Nanobody variants against precorrin-2 dehydrogenase

A tryptophan on a loop, just ahead of a helix, was the most distinctive residue at this site on the target, precorrin-2 dehydrogenase from the Terrabacteria group. All structures and binding effects here were computed, not measured, and may be mistaken.

Target: MSYYPVMLDLRGRPVLFVGGGWETEAKVRGLLEAGARVTLLSPREHPGLEALALEGSLTWLRRGYRRGDLAGFALVFSHPPDRSLNAPVAEEARERGVWLNAVDDPARCDFILPAAHRQGDLVVAVSTGGAAPALGVRIRQRLAREYGPEYAEYLRLLRSFRPLVLRAYPHDFEARRAAWYRMVDSPALERVALGEVEAAREVLLRALRQQHPPHPPQPPQECPQGCPQEQEQSTLAAAPAPAAAAAAASEATP

Starting nanobody: QVQLQESGGGVVGPGGSLRLACAFSGRTDILNAVAWFRQTPGEERDFVAAITLSSGFASYGDFVEGRFTITRDNAKNTVNLQMNFLKPEDTADYYCAAVDGPDSADEFDYWGQGTQVTVSS

In silico complex, binder last:
């Protein structure tokens, strides 16, 4: 099965969670952290969610699903303890055109929750299209070793430089792009990894202030015919990944 | 990173009881939930029970029918499965598994090596 990868902006969006399964507390907290307006339907106790409901951060209807409950929601999760409830929820979701994730029921899902590695704002999602879920787990584990907790602080630091870069180069897109590459190619991440955040900041400031290094024009003559590249290529402001994913030896599966 | 070790398996007569334990070690601070699965040869793994480590919320597979109780002891980094009124169809290899954080894809990240439960007829 082929999935199209997206990162959803759920801030302020109404999301229905038909809960009661063991996953309920963690998934509801994750949706709330993404800024969704979550309504939980569950007659079960969820001790980890009580404070959130009392303070109004979560709307909790202490009952099970009833037909009609999907009205007005942008996205629906069905994670009930009795998985047979997925069928009527999916039927209503299809009738309303609302996208559904149904636990343990890929045939009824309109989208999946992939394995993800998260470090602050860095999110790497892994899908094998259902071909090899265990491979996805192993890839996520490798990513966790390669992209450690230092990336959360590193991204906070890089984000704090966005207004500085704009102020330094307010009208020159290419200068801003070049500055970002100097910054992400600098050793600032290694400083963050050592817990030396102020030293990392100084490294970034130095990279920002460095003028465009003069490049000798590289000849385009590596083509047997003259390369037809005559104008600046359109560049996306995506920073290159700092390291290749390491191919760790895999362990036997359980 | 995280290691899981099962114990408590064995042979018991019908109607008997066993208590399985799952001890986890390593970076246990990242764990969200621990579950038990069982498997007979040639079949897919069946979900038995799961417990969230932060709140103690427990969930059970349908075939459990109130016979098993999952509990946690966060101070000892263990999760226990009390199995009562065992039937011959409960004979299987029992595995514990753990999930690290809310971003899992409904797949468990860590698995133990299993402990055999045999309910003699």
């Amino acid at each position: 099965m082929s999935y199209y990868p997206v990162m959803l902006d759920l801030r302020g969006r109404p999301v229905l969670f038909v809960g009661g399964g063991w996953e309920t507390e963690a998934k509801v907290r994750g949706l709330l952290e993404a800024g969704a307006r979550v309504t939980l339907l569950s007659p079960r106790e969820h001790p980890g969610l009580e404070a959130l409901a009392l303070e109004g951060s979560l709307t909790w209807l202490r009952r099970g699903y009833r037909r009609g409950d999907l009205a007005g929601f942008a996205l629906v999760f069905s994670h009930p303890p009795d998985r047979s409830l997925n069928a009527p929820v999916a039927e209503e979701a299809r009738e309303r055109g609302v996208w559904l994730n149904a636990v343990d029921d890929p045939a009824r899902c309109d989208f999946i929750l992939p394995a993800a590695h998260r470090q602050g704002d860095l999110v790497v999602a892994v899908s094998t299209g259902g071909a090899a879920p265990a491979l996805g787990v192993r890839i996520r584990q490798r990513l966790a070793r390669e992209y450690g907790p230092e990336y959360a602080e590193y991204l906070r630091l890089l984000r704090s430089f966005r207004p500085l870069v704009l102020r330094a180069y307010p009208h020159d897109f290419e200068a801003r792009r070049a500055a970002w590459y100097r910054m992400v190619d600098s050793p600032a991440l290694e400083r963050v990894a050592l817990g030396e955040v102020e030293a990392a900041r100084e490294v970034l400031l130095r990279a920002l202030r460095q003028q465009h290094p003069p490049h000798p024009p590289q000849p385009p003559q590596e083509c047997p015919q003259g390369c037809p590249q005559e104008q600046e290529q359109s560049t996306l402001a995506a920073a290159p990944a700092p390291a290749a994913a390491a191919a760790a030896a895999s362990e036997a599966t359980p | 990173q995280v290691q899981l070790q099962e114990s408590g398996g064995g042979v018991v007569g019908p109607g008997g009881s066993l208590r399985l334990a799952c001890a986890f070690s390593g970076r246990t601070d990242i764990l969200n939930a621990v579950a038990w699965f069982r498997q007979t040869p040639g079949e897919e793994r069946d979900f038995v029970a799961a417990i969230t480590l932060s709140s103690g919320f427990a969930s059970y597979g349908d075939f459990v029918e109130g016979r098993f109780t999952i509990t946690r002891d966060n101070a000892k980094n263990t999760v226990n499965l009390q199995m009562n009124f065992l039937k011959p169809e409960d004979t299987a290899d029992y595995y514990c598994a753990a999930v690290d954080g809310p971003d899992s894809a409904d797949e468990f990240d860590y698995w133990g090596q299993g402990t055999q439960v045999t309910v003699s007829s």

Each mutant was made from, and compared with, the best design so far, called the template. Changes were always in the nanobody, whose binding loops are CDR1 to CDR3. Numbering was sequential along each chain.

The first mutant changed Thr52 to Val in CDR2 and Ala105 to Ser in CDR3. Neither old residue had reliable contacts, since the starting pose was uncertain. The pair was predicted to stabilize the complex greatly. Val52 grazed the target's Trp22 and Glu25, and Ser105 rested on its Ala115. Replacing a hydroxyl with a methyl may have suited the tryptophan ring, though neither change was isolated. This became the template.

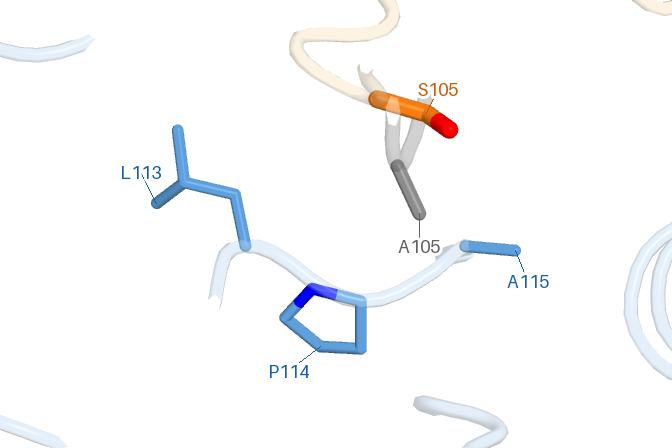
Ala105 to Ser, with the old side chain gray, the new one orange, and target Leu113, Pro114 and Ala115 blue. Throughout, dashed lines are the polar contacts of just the one model drawn; the text goes by what most predictions agree on, which may be fewer bonds.

Next came Asn32 to Tyr in CDR1, with Ser104 to Glu and Asp106 to Leu in CDR3. Asn32 had brushed target Trp22 and Ala26, the Ser104 backbone had hydrogen-bonded to target Lys27, and Asp106 had grazed target Val103. Predicted affinity increased. Tyr32 lay against Trp22 and Ala26 and hydrogen-bonded to their backbone, while Leu106 covered target Trp22, Glu23, Ala26 and Lys27. Glu104 made only light contacts. Burying the tryptophan and neighboring helix probably helped, as may the loss of a repulsion between nanobody Asp62 and target Asp82. All three changes were kept.

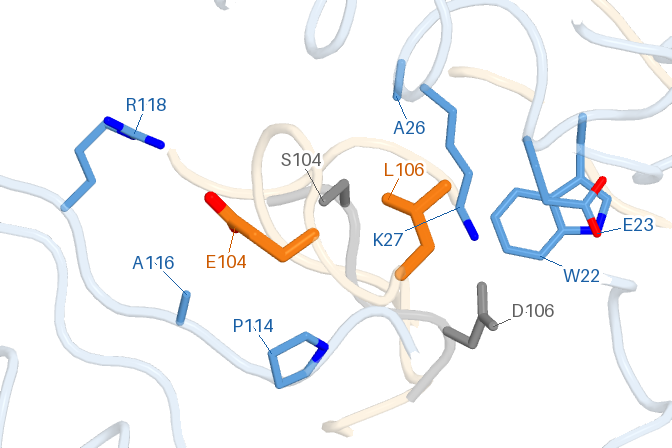
Ser104 to Glu and Asp106 to Leu, with target Trp22, Glu23, Ala26, Lys27 and Arg118.

Phe57 to Gln in CDR2 was paired with Val99 to Tyr in CDR3. Phe57 had lain against the target's Gly21, Trp22 and Arg44 through Pro47, and Val99 against Trp22. Modelling suggested much poorer binding. No reliable pose emerged, perhaps because glutamine lacked the ring's surface or tyrosine crowded the tryptophan.

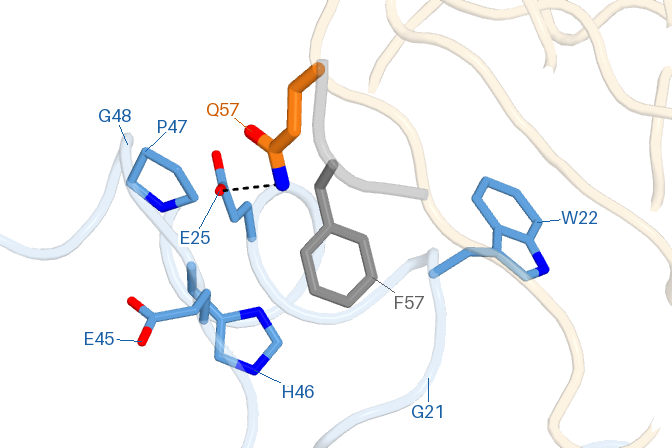
Phe57 to Gln, with target Gly21, Trp22, Glu45, His46 and Pro47.

A CDR2 mutant combined Ala50 to Leu, Ser55 to Gly and Phe57 to Leu. Ala50 had touched target Trp22, Ser55 had hydrogen-bonded to target Glu25 and leaned on Pro47, and Phe57 had bridged the Trp22 and Pro47 loops. The computed complex was strongly destabilized. Without a dependable pose, lost contacts could not be distinguished from crowding by Leu50.

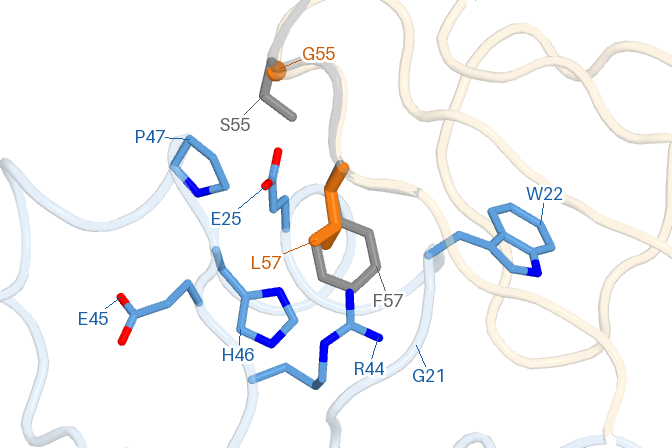
Phe57 to Leu and Ser55 to Gly overlaid on the template's pose, with target Trp22, Glu25 and Pro47.

Ser55 to Asp came with Asp109 to Tyr in CDR3. Ser55 had bonded to target Glu25, while Asp109 had touched target Val137 and formed a salt bridge with Arg140. Expected affinity fell sharply, and the nanobody could not be placed reliably. An acid facing Glu25 and a lost salt bridge were both plausible causes.

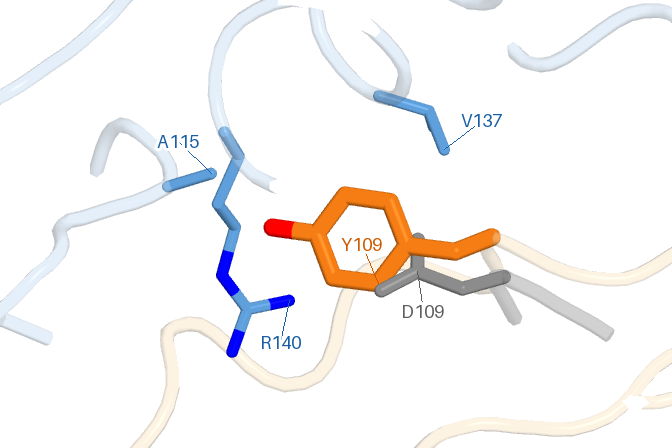
Asp109 to Tyr, with target Ala115, Val137 and Arg140.

Glu104 to Gln was tried with Leu106 to Phe. Glu104 had skimmed the target's Lys27, Leu113, Ala116 and Arg118, and Leu106 had fitted against Trp22 and the adjoining helix. The prediction pointed to far poorer binding, with no settled pose. The rigid ring may have fitted badly, or the charge may have mattered.

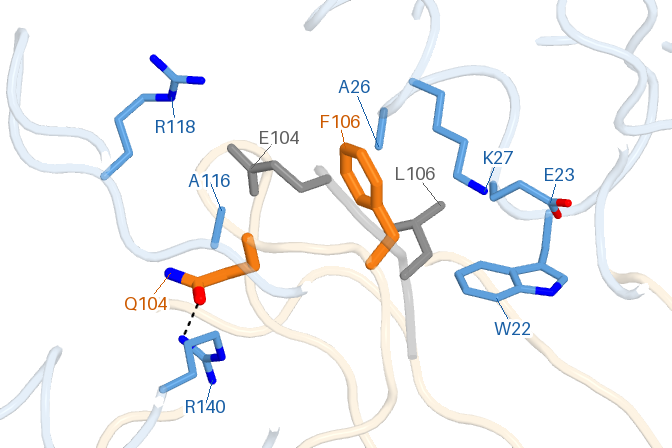
Leu106 to Phe and Glu104 to Gln, with target Trp22, Ala26, Lys27 and Arg118.

Another mutant took Ser105 to Gln and Leu106 to Trp. Ser105 had lightly touched target Lys27 and Leu113 through Ala115, beside Leu106 on the helix. These changes destabilized the modelled complex. Gln105 met target Pro114, Trp106 kept the leucine's partners except Glu23, and nanobody Asp109 left target Val137. The extra bulk possibly unsettled CDR3.

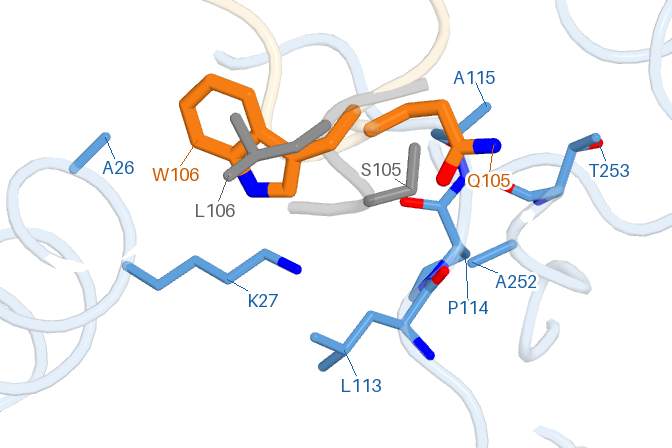
Leu106 to Trp and Ser105 to Gln, with target Ala26, Lys27 and Pro114.

Ser55 to Gly and Phe57 to Tyr altered the residues that met target Glu25 and the two target loops. Predicted affinity dropped steeply. No trustworthy pose remained to explain it, although glycine could not have kept serine's side-chain hydrogen bond.

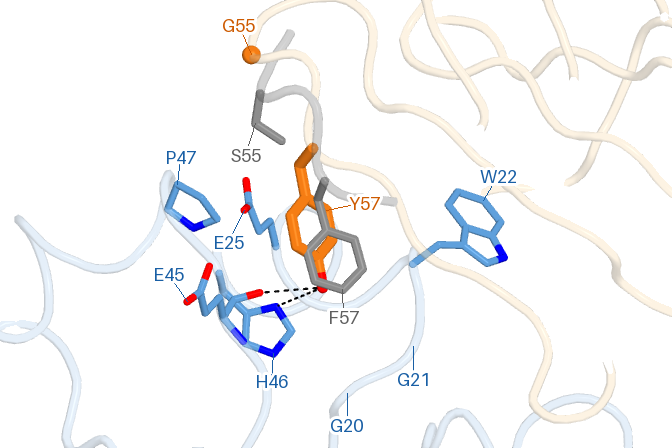
Phe57 to Tyr and Ser55 to Gly, with target Trp22, Glu25, His46 and Pro47.

Tyr32 to Asn, a reversion, joined Ser55 to Gln and Ala58 to Tyr. Tyr32 had held target Trp22 and Ala26, Ser55 had bonded to Glu25, and the Ala58 backbone to target Arg44. The calculation suggested much weaker binding and gave no clear pose. Losing the tyrosine's packing was one possible cause.

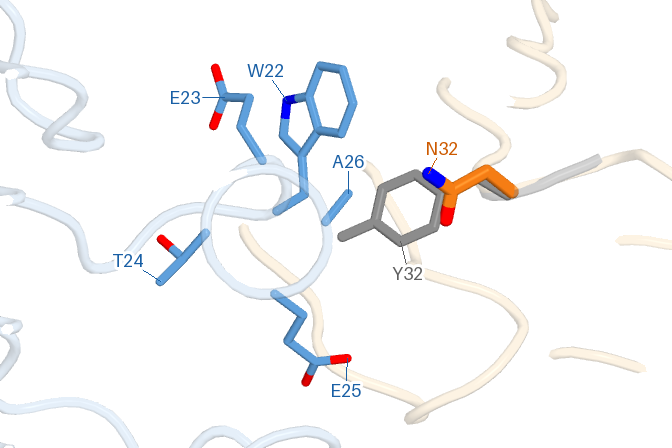
Tyr32 to Asn overlaid on the template's pose, with target Trp22 through Ala26.

The reversions Val52 to Thr and Ser105 to Ala accompanied Phe57 to Tyr. Val52 and Phe57 had both pressed on target Trp22, and Ser105 had brushed the region around target Ala115. The set was predicted to destabilize the complex severely. The pose became uncertain again, consistent with Val52 or Ser105 mattering, though Tyr57 confounded the comparison.

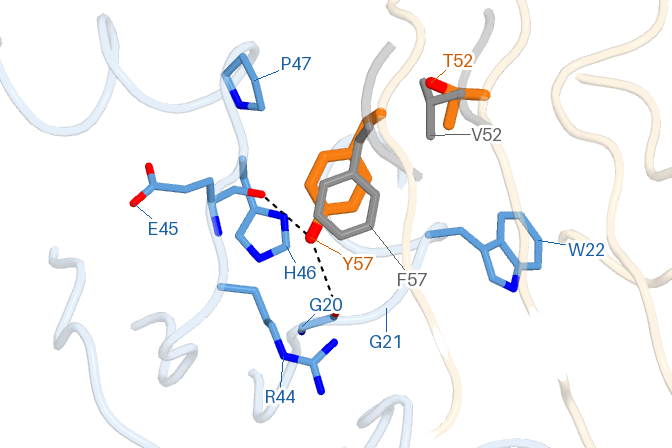
Phe57 to Tyr and Val52 to Thr, with target Trp22 and Arg44 through Pro47.

Ser59 to Tyr in CDR2 was combined with Glu104 to Met. Ser59 had touched target Trp22, and Glu104 had sat loosely near target Lys27 and Arg118. Computed affinity decreased. Tyr59 hydrogen-bonded to target His46 and the Glu45 backbone, and Met104 reached target Lys27, Gly30 and Leu31. However, the pose shifted, separating Ser55 from Glu25 and Pro47, and Phe57 from Gly21. Those losses apparently outweighed the gains.

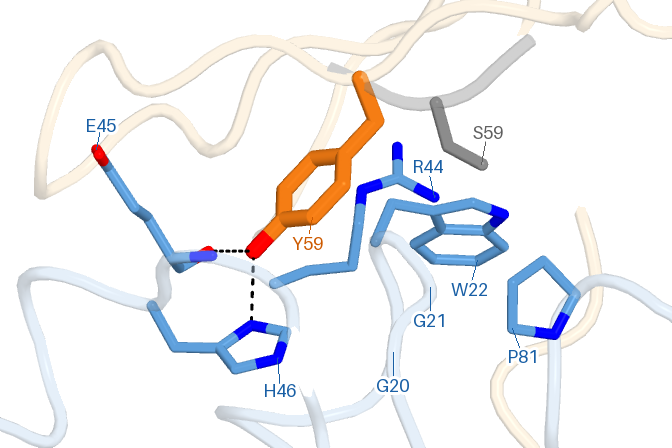
Ser59 to Tyr, with target Gly21, Trp22, Glu45 and His46.

Phe57 to Tyr was then paired with Asp100 to Gln in CDR3. Phe57 had spanned the target loops, and Asp100 had formed a salt bridge with target Arg140. Modelling indicated poorer binding. Tyr57 kept most of the ring's contacts and hydrogen-bonded to the backbone of target Gly20, but the nanobody shifted and Ala58 lost its bond to Arg44. Gln100 scarcely reached Arg140. Either loss could have been responsible.

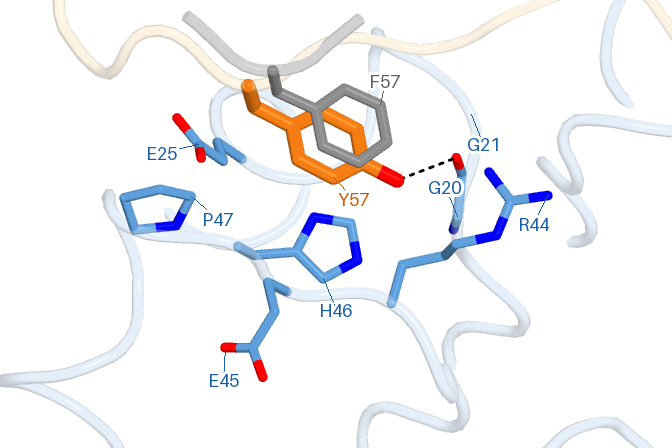
Phe57 to Tyr, with target Gly20 and Arg44 through Pro47.

A CDR3 mutant changed Pro102 to Gly and Asp109 to Glu. Pro102 had made no lasting contact, whereas Asp109 had engaged target Val137 and Arg140. The changes stabilized the predicted complex. Glu109 kept both partners and added packing and a hydrogen bond with target Gln141, while Gly102 grazed target Ala116. The longer acid probably reached further along that helix, and glycine may have relaxed the loop. This became the template.

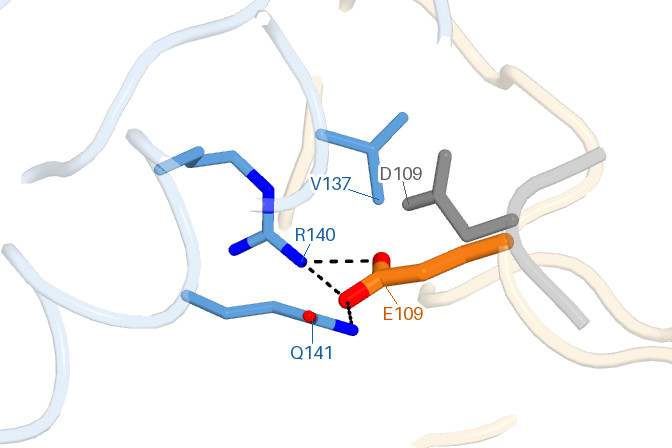
Asp109 to Glu, with target Val137, Arg140 and Gln141.

Ser55 to Ala and Phe57 to Met revisited the contacts with target Glu25 and the Trp22 and Pro47 loops. Expected affinity decreased greatly. The nanobody adopted a different pose, with Ala55 unengaged and Met57 against target Glu25, Ala26 and Arg29. The original pair may have fixed its orientation.

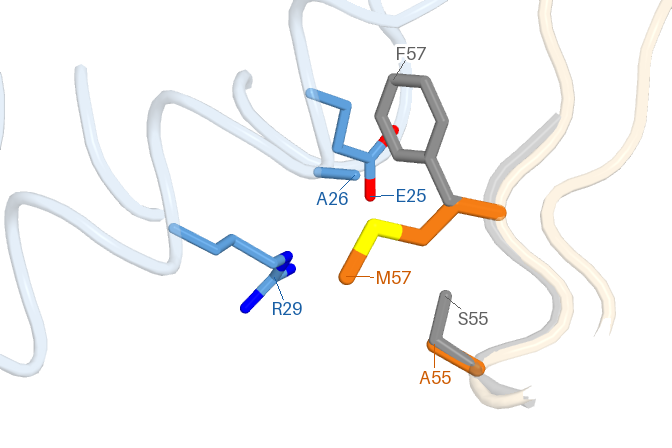
Phe57 to Met and Ser55 to Ala, with the template overlaid on the mutant's pose near target Glu25, Ala26 and Arg29.

Phe108 to Leu and Tyr110 to Val changed CDR3 rings that had, respectively, rested on target Trp22 and brushed target Gln141. The prediction suggested far poorer binding. Neither replacement held a contact, nanobody Ala33 left Trp22, and Glu109 lost its hydrogen bond to Gln141. The rings may have supported the loop's shape as well as the interface.

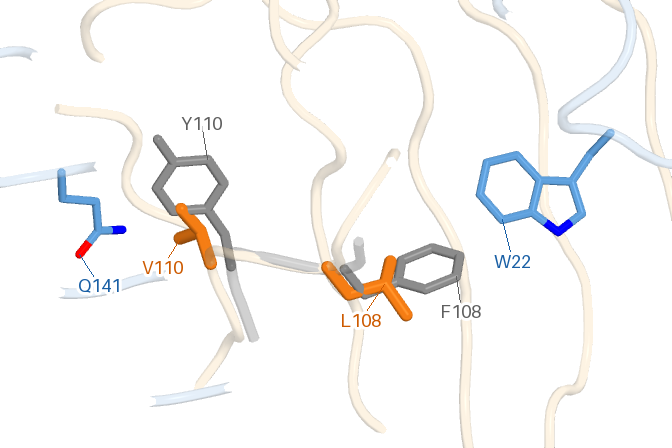
Phe108 to Leu and Tyr110 to Val, with target Trp22 and Gln141.

The best design carried Asn32 to Tyr, Thr52 to Val, Pro102 to Gly, Ser104 to Glu, Ala105 to Ser, Asp106 to Leu and Asp109 to Glu. It had a confidently modelled interface and was predicted to bind far better than the start.

Final nanobody: QVQLQESGGGVVGPGGSLRLACAFSGRTDILYAVAWFRQTPGEERDFVAAIVLSSGFASYGDFVEGRFTITRDNAKNTVNLQMNFLKPEDTADYYCAAVDGGDESLEFEYWGQGTQVTVSS

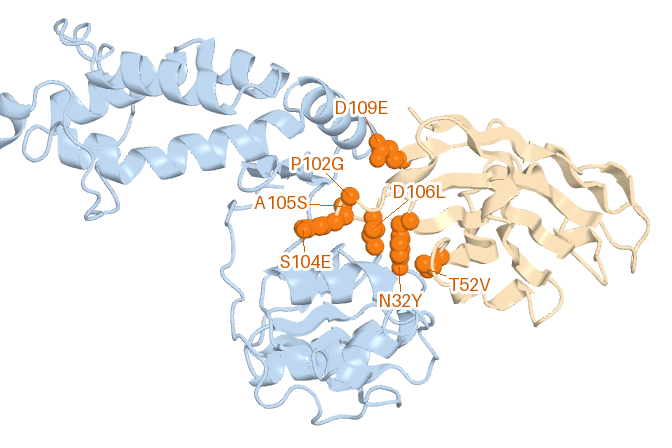
The final complex, with the target pale blue, the nanobody pale orange and side chains differing from the start as orange spheres.

The predictions favored a largely nonpolar cradle for the target's Trp22, built from nanobody Tyr32, Ala33, framework Phe47, Ala50, Val52, Phe57, Val99, Leu106 and Phe108. Hydrogen bonds edged it, from Tyr32 to the target backbone, Ser55 to target Glu25, and the Ala58 backbone to target Arg44. They also favored an acidic CDR3, with Asp100, Asp103 and Glu109 pairing with target Arg140, Glu104 with target Arg118, and Glu109 long enough to reach Gln141.

They disfavored mutants that replaced Ser55 or Phe57, put an aromatic ring at nanobody position 106, removed CDR3 acids, shrank Phe108 and Tyr110, or gained contacts while displacing CDR2. Because changes always came in groups, each single-position preference remained an inference.